Interviewer: The target is a uracil-DNA glycosylase from Pseudomonadota, possibly just one domain of it: MNDGRGRDPDCRRCRHLQITWQPERPYGCRAFGFRSKRLPALEVRLASGTPCLRFVARVREGASGEGGGKT

The starting design is a 94-residue minibinder: SNKAFKILAKYFKKMLKEKNKFFKEARKNSVEETRKMKKKIRRKFEKMHDEMIDELEEQMDDEDDEEDRRLAIEVFDAAKDQTMDEMEEAIEAQ

In silico complex, binder last:
Amino acid sequence: MNDGRGRDPDCRRCRHLQITWQPERPYGCRAFGFRSKRLPALEVRLASGTPCLRFVARVREGASGEGGGKT
Amino acid sequence: SNKAFKILAKYFKKMLKEKNKFFKEARKNSVEETRKMKKKIRRKFEKMHDEMIDELEEQMDDEDDEEDRRLAIEVFDAAKDQTMDEMEEAIEAQ
């Protein structure tokens, strides 16, 4: 039952996140192929009622000695 | 609001100019010089961050605008982080 802690994944740490450089819809998601005003995981939950299940973390986070995580 | 993404567009343009300059110059420089360029650009982005906050507060001082200001700052920070990661990847590929 770990769903309650990370209800929406952090797209800023997701491999699929794109910055579109379009101010009105500045985010994109390569996994779902849409652009959005808010982070894509939030848009998925608002549209479908379920959290994003396509999150794939960037490799460099949290690794000791390999380029530690930024918070 | 219309003002928030006009300000964001201004700063996106500034960020893209620095990003494009980095990748253009990186071809000519050693890894060491390219890392110095990355550090310098990070500092420029940090100054832009502060300037953007000031502009948002100056031009969008209504309390109803607070969420729009926060969203614009979040977008700027996400764009900054992605650009820094792209520059680091380019350095590591050298």

How does it sit?

Designer: All structures and binding effects here are computed, not observed. The binder's first helix lies against a target loop: F5, L8, A9 and F12 gather around target P23, while F12, M15 and L16 meet target W21. On the third helix, V75, A79 and Q82 cover a patch including target I19 and Y27, and E92 forms a salt bridge with target R60.

Interviewer: Binder F5 rests against target P23 and E24. Is the F5V candidate predicted to gain or lose affinity?

Designer: It gains predicted affinity and becomes the parent, the design that new candidates are built on and compared with. Valine touches the same residues, so the contacts don't explain the gain, though a large ring seems unnecessary here.

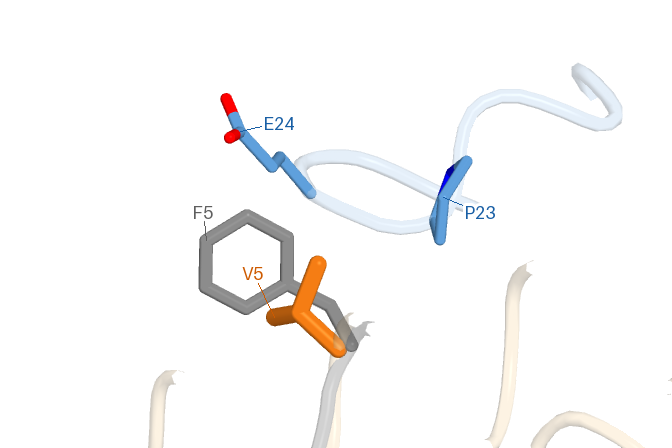
F5V beside target P23 and E24, with the old side chain gray, the new one orange and the target's residues blue. Here and below, any dashes link polar atoms that lie close in one sampled model; the text goes by what most predictions agree on, which may be fewer bonds.

Interviewer: Binder A9 touches target P23, Q82 hydrogen-bonds to target I19's backbone, and E88 has no stable partner. Would binding be better or worse after A9G, Q82F and E88R?

Designer: Neither; it is predicted to be similar, so the parent stays. G9 nearly loses P23, F82 trades the hydrogen bond for packing against target Q18 and I19, and R88 bonds to target V59's backbone. Gains and losses may cancel.

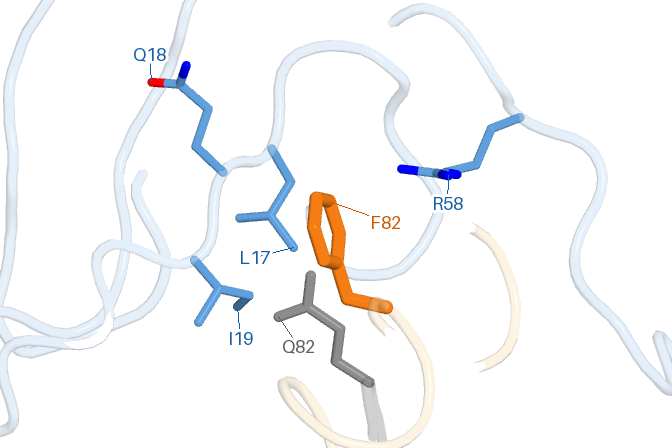
Q82F with target L17, Q18, I19 and R58.

Interviewer: Binder F12 spans target W21, P23 and P26, while E88 lacks a steady contact. Do F12N and E88D compromise recognition?

Designer: Yes, predicted recognition suffers. N12 keeps W21 and bonds to its backbone but loses both prolines, while D88 only grazes target R60. A small polar residue probably covers these rings poorly, though the replacements aren't separated.

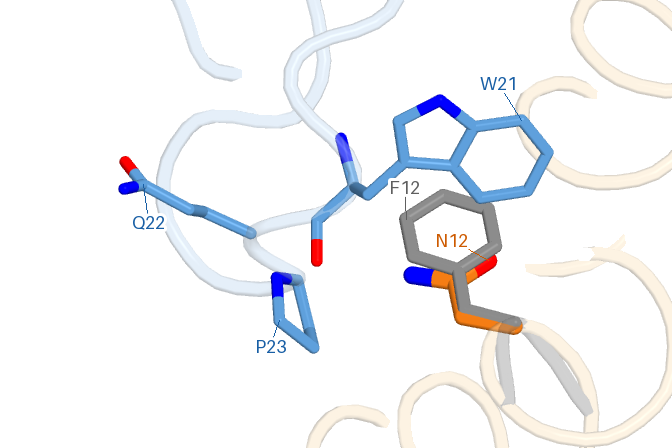
F12N with target W21, Q22 and P23, the old binder overlaid on the new pose.

Interviewer: Binder L16 leans on target W21. Does L16K gain or lose affinity?

Designer: Neither; predicted affinity is conserved, and the parent stands. Lysine still lies against W21, its hydrocarbon stem presumably standing in for leucine.

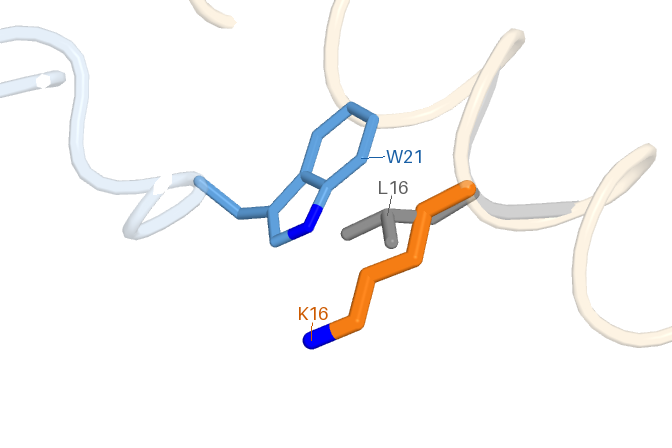
L16K with target W21, the old binder overlaid on the new pose.

Interviewer: Binder A9 sits against target P23. Would you expect a tighter or looser hold on the target after A9H?

Designer: It should be similar in the model, so the replacement isn't kept. Histidine also meets P23, suggesting room for a larger side chain but no reward for one.

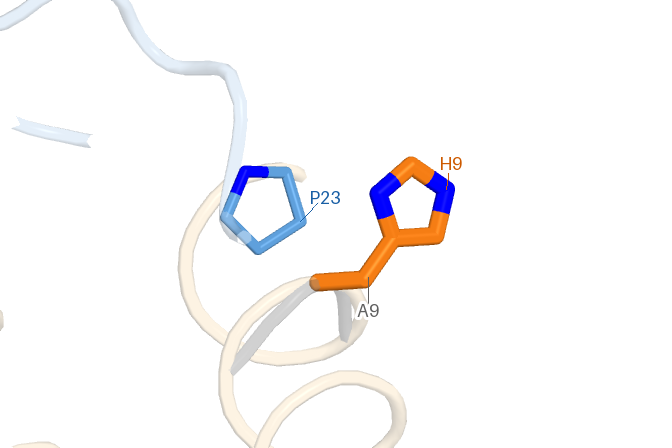
A9H with target P23, the old binder overlaid on the new pose.

Interviewer: Does F12I compromise recognition, given that the binder's phenylalanine covers target W21, P23 and P26?

Designer: Yes, predicted recognition falls sharply. Isoleucine retains W21 and P23 but misses P26. Being hydrophobic is evidently not enough; its branch next to the backbone may fit poorly here and tends to suit helices less well.

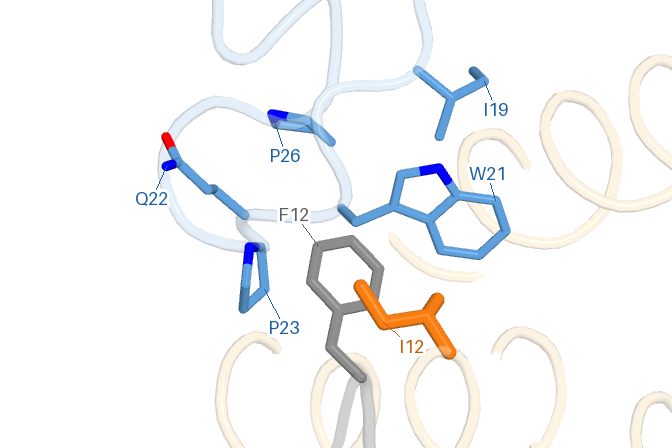
F12I with target I19, W21, Q22, P23 and P26.

Interviewer: Take F12L, A79Q and Q82E together. Binder F12 covers that same loop, A79 sits against target I19 and W21, and Q82 bonds to I19's backbone. Is affinity gained or lost?

Designer: Predicted affinity drops steeply. The binder has no reliable placement, so there are no new contacts to read. Glutamine might crowd the spot alanine occupied, but no single replacement can be blamed.

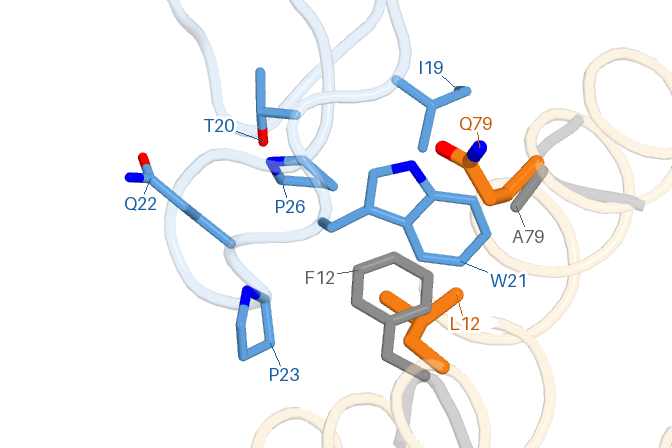
F12L and A79Q overlaid on the parent's pose, with target I19, W21, P23 and P26.

Interviewer: Binder A78 just brushes target I19 and Y27, Q82 bonds to I19's backbone, and E89 has no regular partner. Better or worse after A78V, Q82F and E89D?

Designer: Better, by prediction, and this becomes the parent. The binder shifts, with V78 against target R12 and Y27, F82 across target L17, Q18 and I19, and L71 reaching target K37. D89 remains unengaged. Broader nonpolar packing plausibly helps, but Q82F also appeared in a neutral candidate, so the credit stays with the combination.

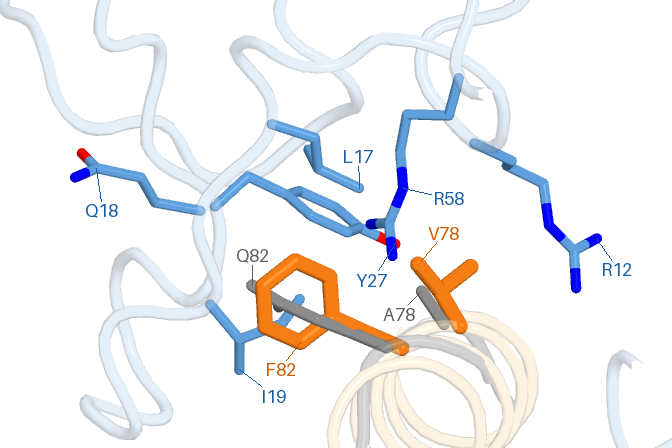
Q82F and A78V with target R12, L17, I19 and Y27, the old binder overlaid on the new pose.

Interviewer: Binder K36, on the second helix, has no lasting target contact. Does K36R compromise recognition?

Designer: No, predicted recognition is unaffected, and the parent is unchanged. Arginine keeps the charge and likewise finds no partner.

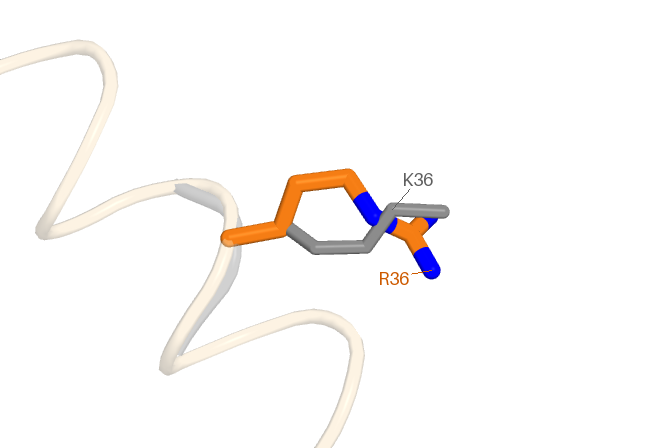
K36R, the old binder overlaid on the new pose, with no target residue close enough to draw.

Interviewer: Binder K19 skims target W21, E46 has no steady contact, and A79 nestles against target I19 and W21. Do K19F, E46D and A79R gain or lose affinity?

Designer: They lose a great deal of predicted affinity. F19 packs against W21, R79 bonds to I19's backbone, and D46 stays unengaged. But the binder moves: F12 loses target P26, and D68 and L71 lose target K37. I suspect arginine's bulk displaces the helix, although it isn't tested alone.

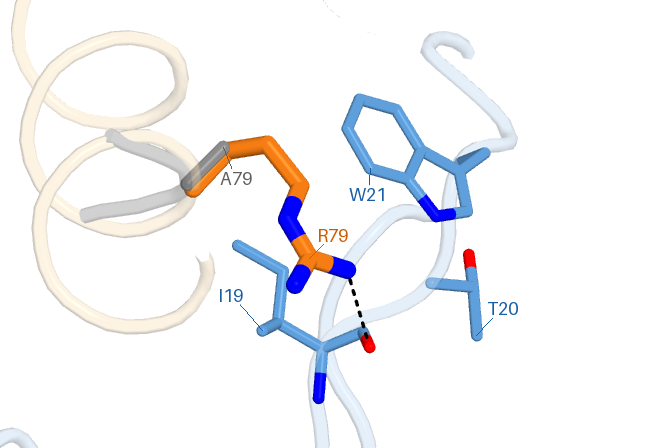
A79R with target I19, T20 and W21, the old binder overlaid on the new pose.

Interviewer: Binder V5 touches target P23 and E24, and V75 touches target P26 and Y27. Would V5E with V75A bind better or worse?

Designer: Better, the model says, making this the parent. E5 keeps its packing and adds a salt bridge to target K37, despite the like charge of E24 nearby. A75 retains P26 but not Y27. As the pose shifts, binder S1 reaches E24 and V78 reaches target L39, while D68 loses its bridge to K37. The new charge pair, the smaller side chain, or both could be responsible.

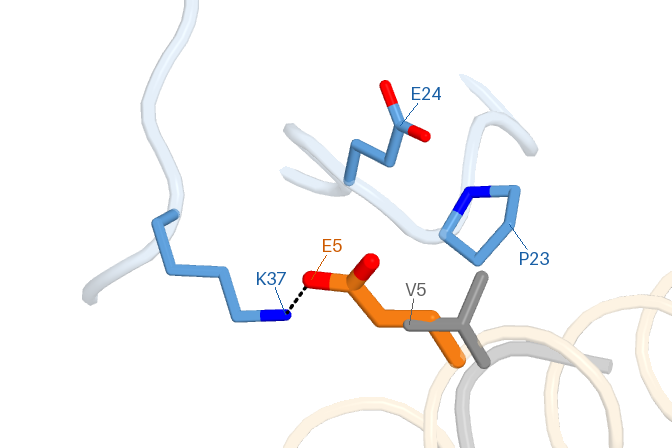
V5E with target P23, E24 and K37.

Interviewer: Binder F12 now contacts target W21, Q22, P23 and P26. Does F12L alone compromise recognition?

Designer: No, predicted recognition holds, though the parent keeps phenylalanine. Leucine touches only W21 and P23, as isoleucine did, so missing P26 cannot by itself explain isoleucine's penalty. Leucine's shape may fit better, or this parent may be more forgiving.

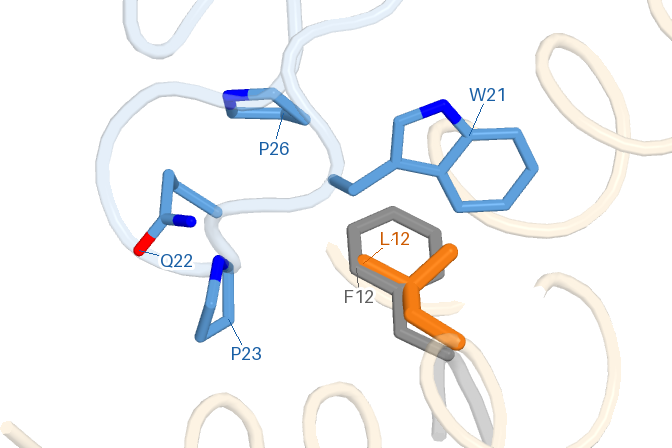
F12L with target W21, Q22, P23 and P26.

Interviewer: Binder K19 makes only glancing contact with target W21. Does K19R gain or lose affinity?

Designer: Neither; computed affinity is about level, and lysine stays. Arginine is just as marginal against W21, so this swap probably changes little at the interface.

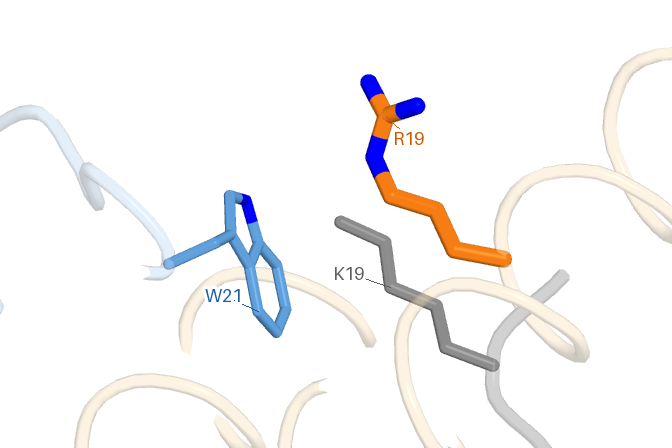
K19R with target W21.

Interviewer: And L16I, where the binder's leucine rests on target W21: better or worse?

Designer: Binding is expected to be similar, so leucine remains. Isoleucine keeps W21, although binder F82 loses touch with target R58. With lysine also tolerated, this position seems undemanding about shape.

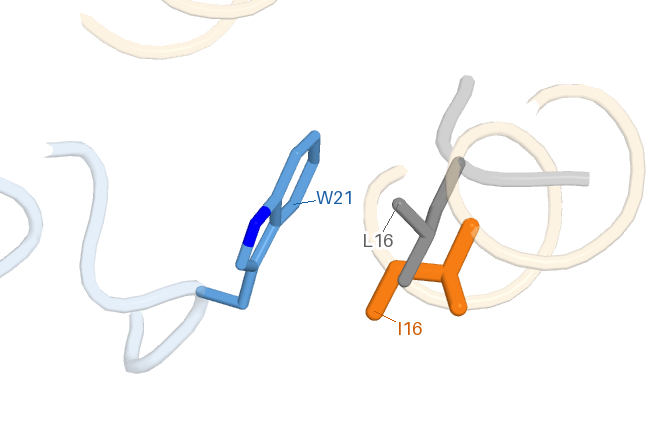
L16I with target W21.

Interviewer: Binder E5 touches target P23 and E24 and pairs with K37, L16 meets target W21, and F82 covers target L17, I19 and R58. Do E5A, L16K and F82Q compromise recognition?

Designer: Yes, predicted recognition weakens. A5 loses the salt bridge and scarcely reaches P23, while K16 holds W21. Q82 still touches I19 and hydrogen-bonds to R58 and L17's backbone. Since L16K was neutral in an earlier parent, the other replacements are the likelier causes.

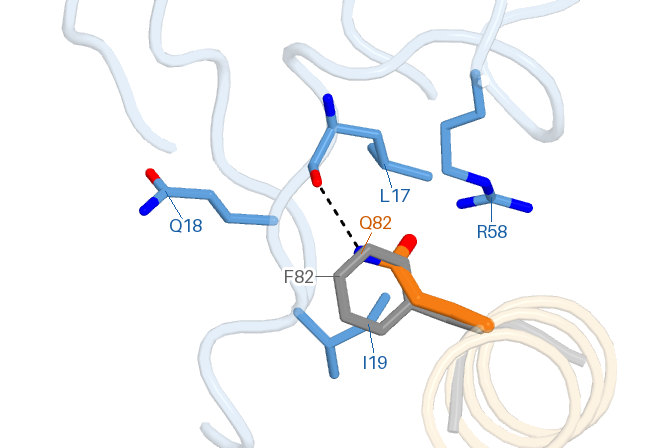
F82Q with target L17, Q18, I19 and R58.

Interviewer: From those same parent contacts at binder E5 and F82, does E5F with F82Q gain or lose affinity?

Designer: It loses predicted affinity. F5 packs against target P23, E24 and K37 but cannot form a salt bridge, although binder D68 regains one with K37. Q82 makes the same hydrogen bonds, and binder V78 loses target L39. Polar bonds may not repay the lost aromatic packing, but both F82Q candidates also remove E5, so the effects can't be separated.

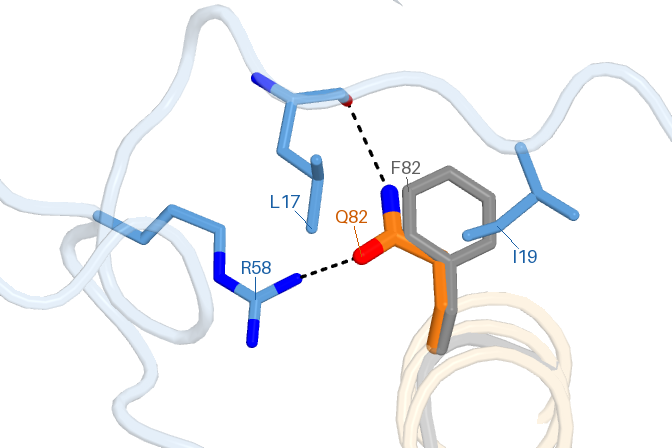
F82Q with target L17, I19 and R58, the old binder overlaid on the new pose.

Interviewer: Which design comes out best overall?

Designer: The one carrying F5E, by way of valine, with V75A, A78V, Q82F and E89D. It is predicted to bind far better than the start, with a confidently modelled interface. Its sequence is: SNKAEKILAKYFKKMLKEKNKFFKEARKNSVEETRKMKKKIRRKFEKMHDEMIDELEEQMDDEDDEEDRRLAIEAFDVAKDFTMDEMEDAIEAQ

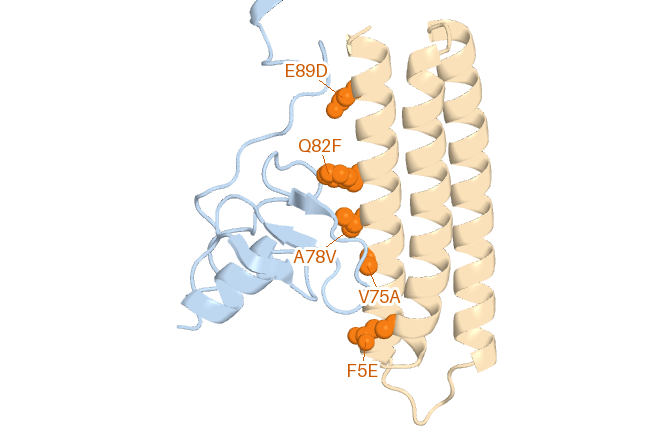
The whole final complex, target pale blue and binder pale orange, with side chains that differ from the start as orange spheres.

Interviewer: What does this target want from a binder?

Designer: The predictions favor nonpolar cover for the target's W21 and P23 loop, supplied by binder L8, A9, F12, M15 and L16. Position 12 does well with phenylalanine, or leucine in the best design, while 9 and 16 are more permissive. On the third helix, they favor a combination of alanines at 75 and 79, valine at 78 against target R12, Y27 and L39, and phenylalanine at 82 over target L17, I19 and R58.

Around that core, the favored design sets acidic side chains against the target's basic ones: binder E5 with K37, E67 with R38, E74 with R12, and D85 with R58 and R60, although only position 5 among these is varied.

The predictions argue against isoleucine at 12 and, less directly, against asparagine there, long polar residues at 79, and giving up E5 and F82 together. An added hydrogen bond is no assurance of better predicted binding when packing is lost along the way.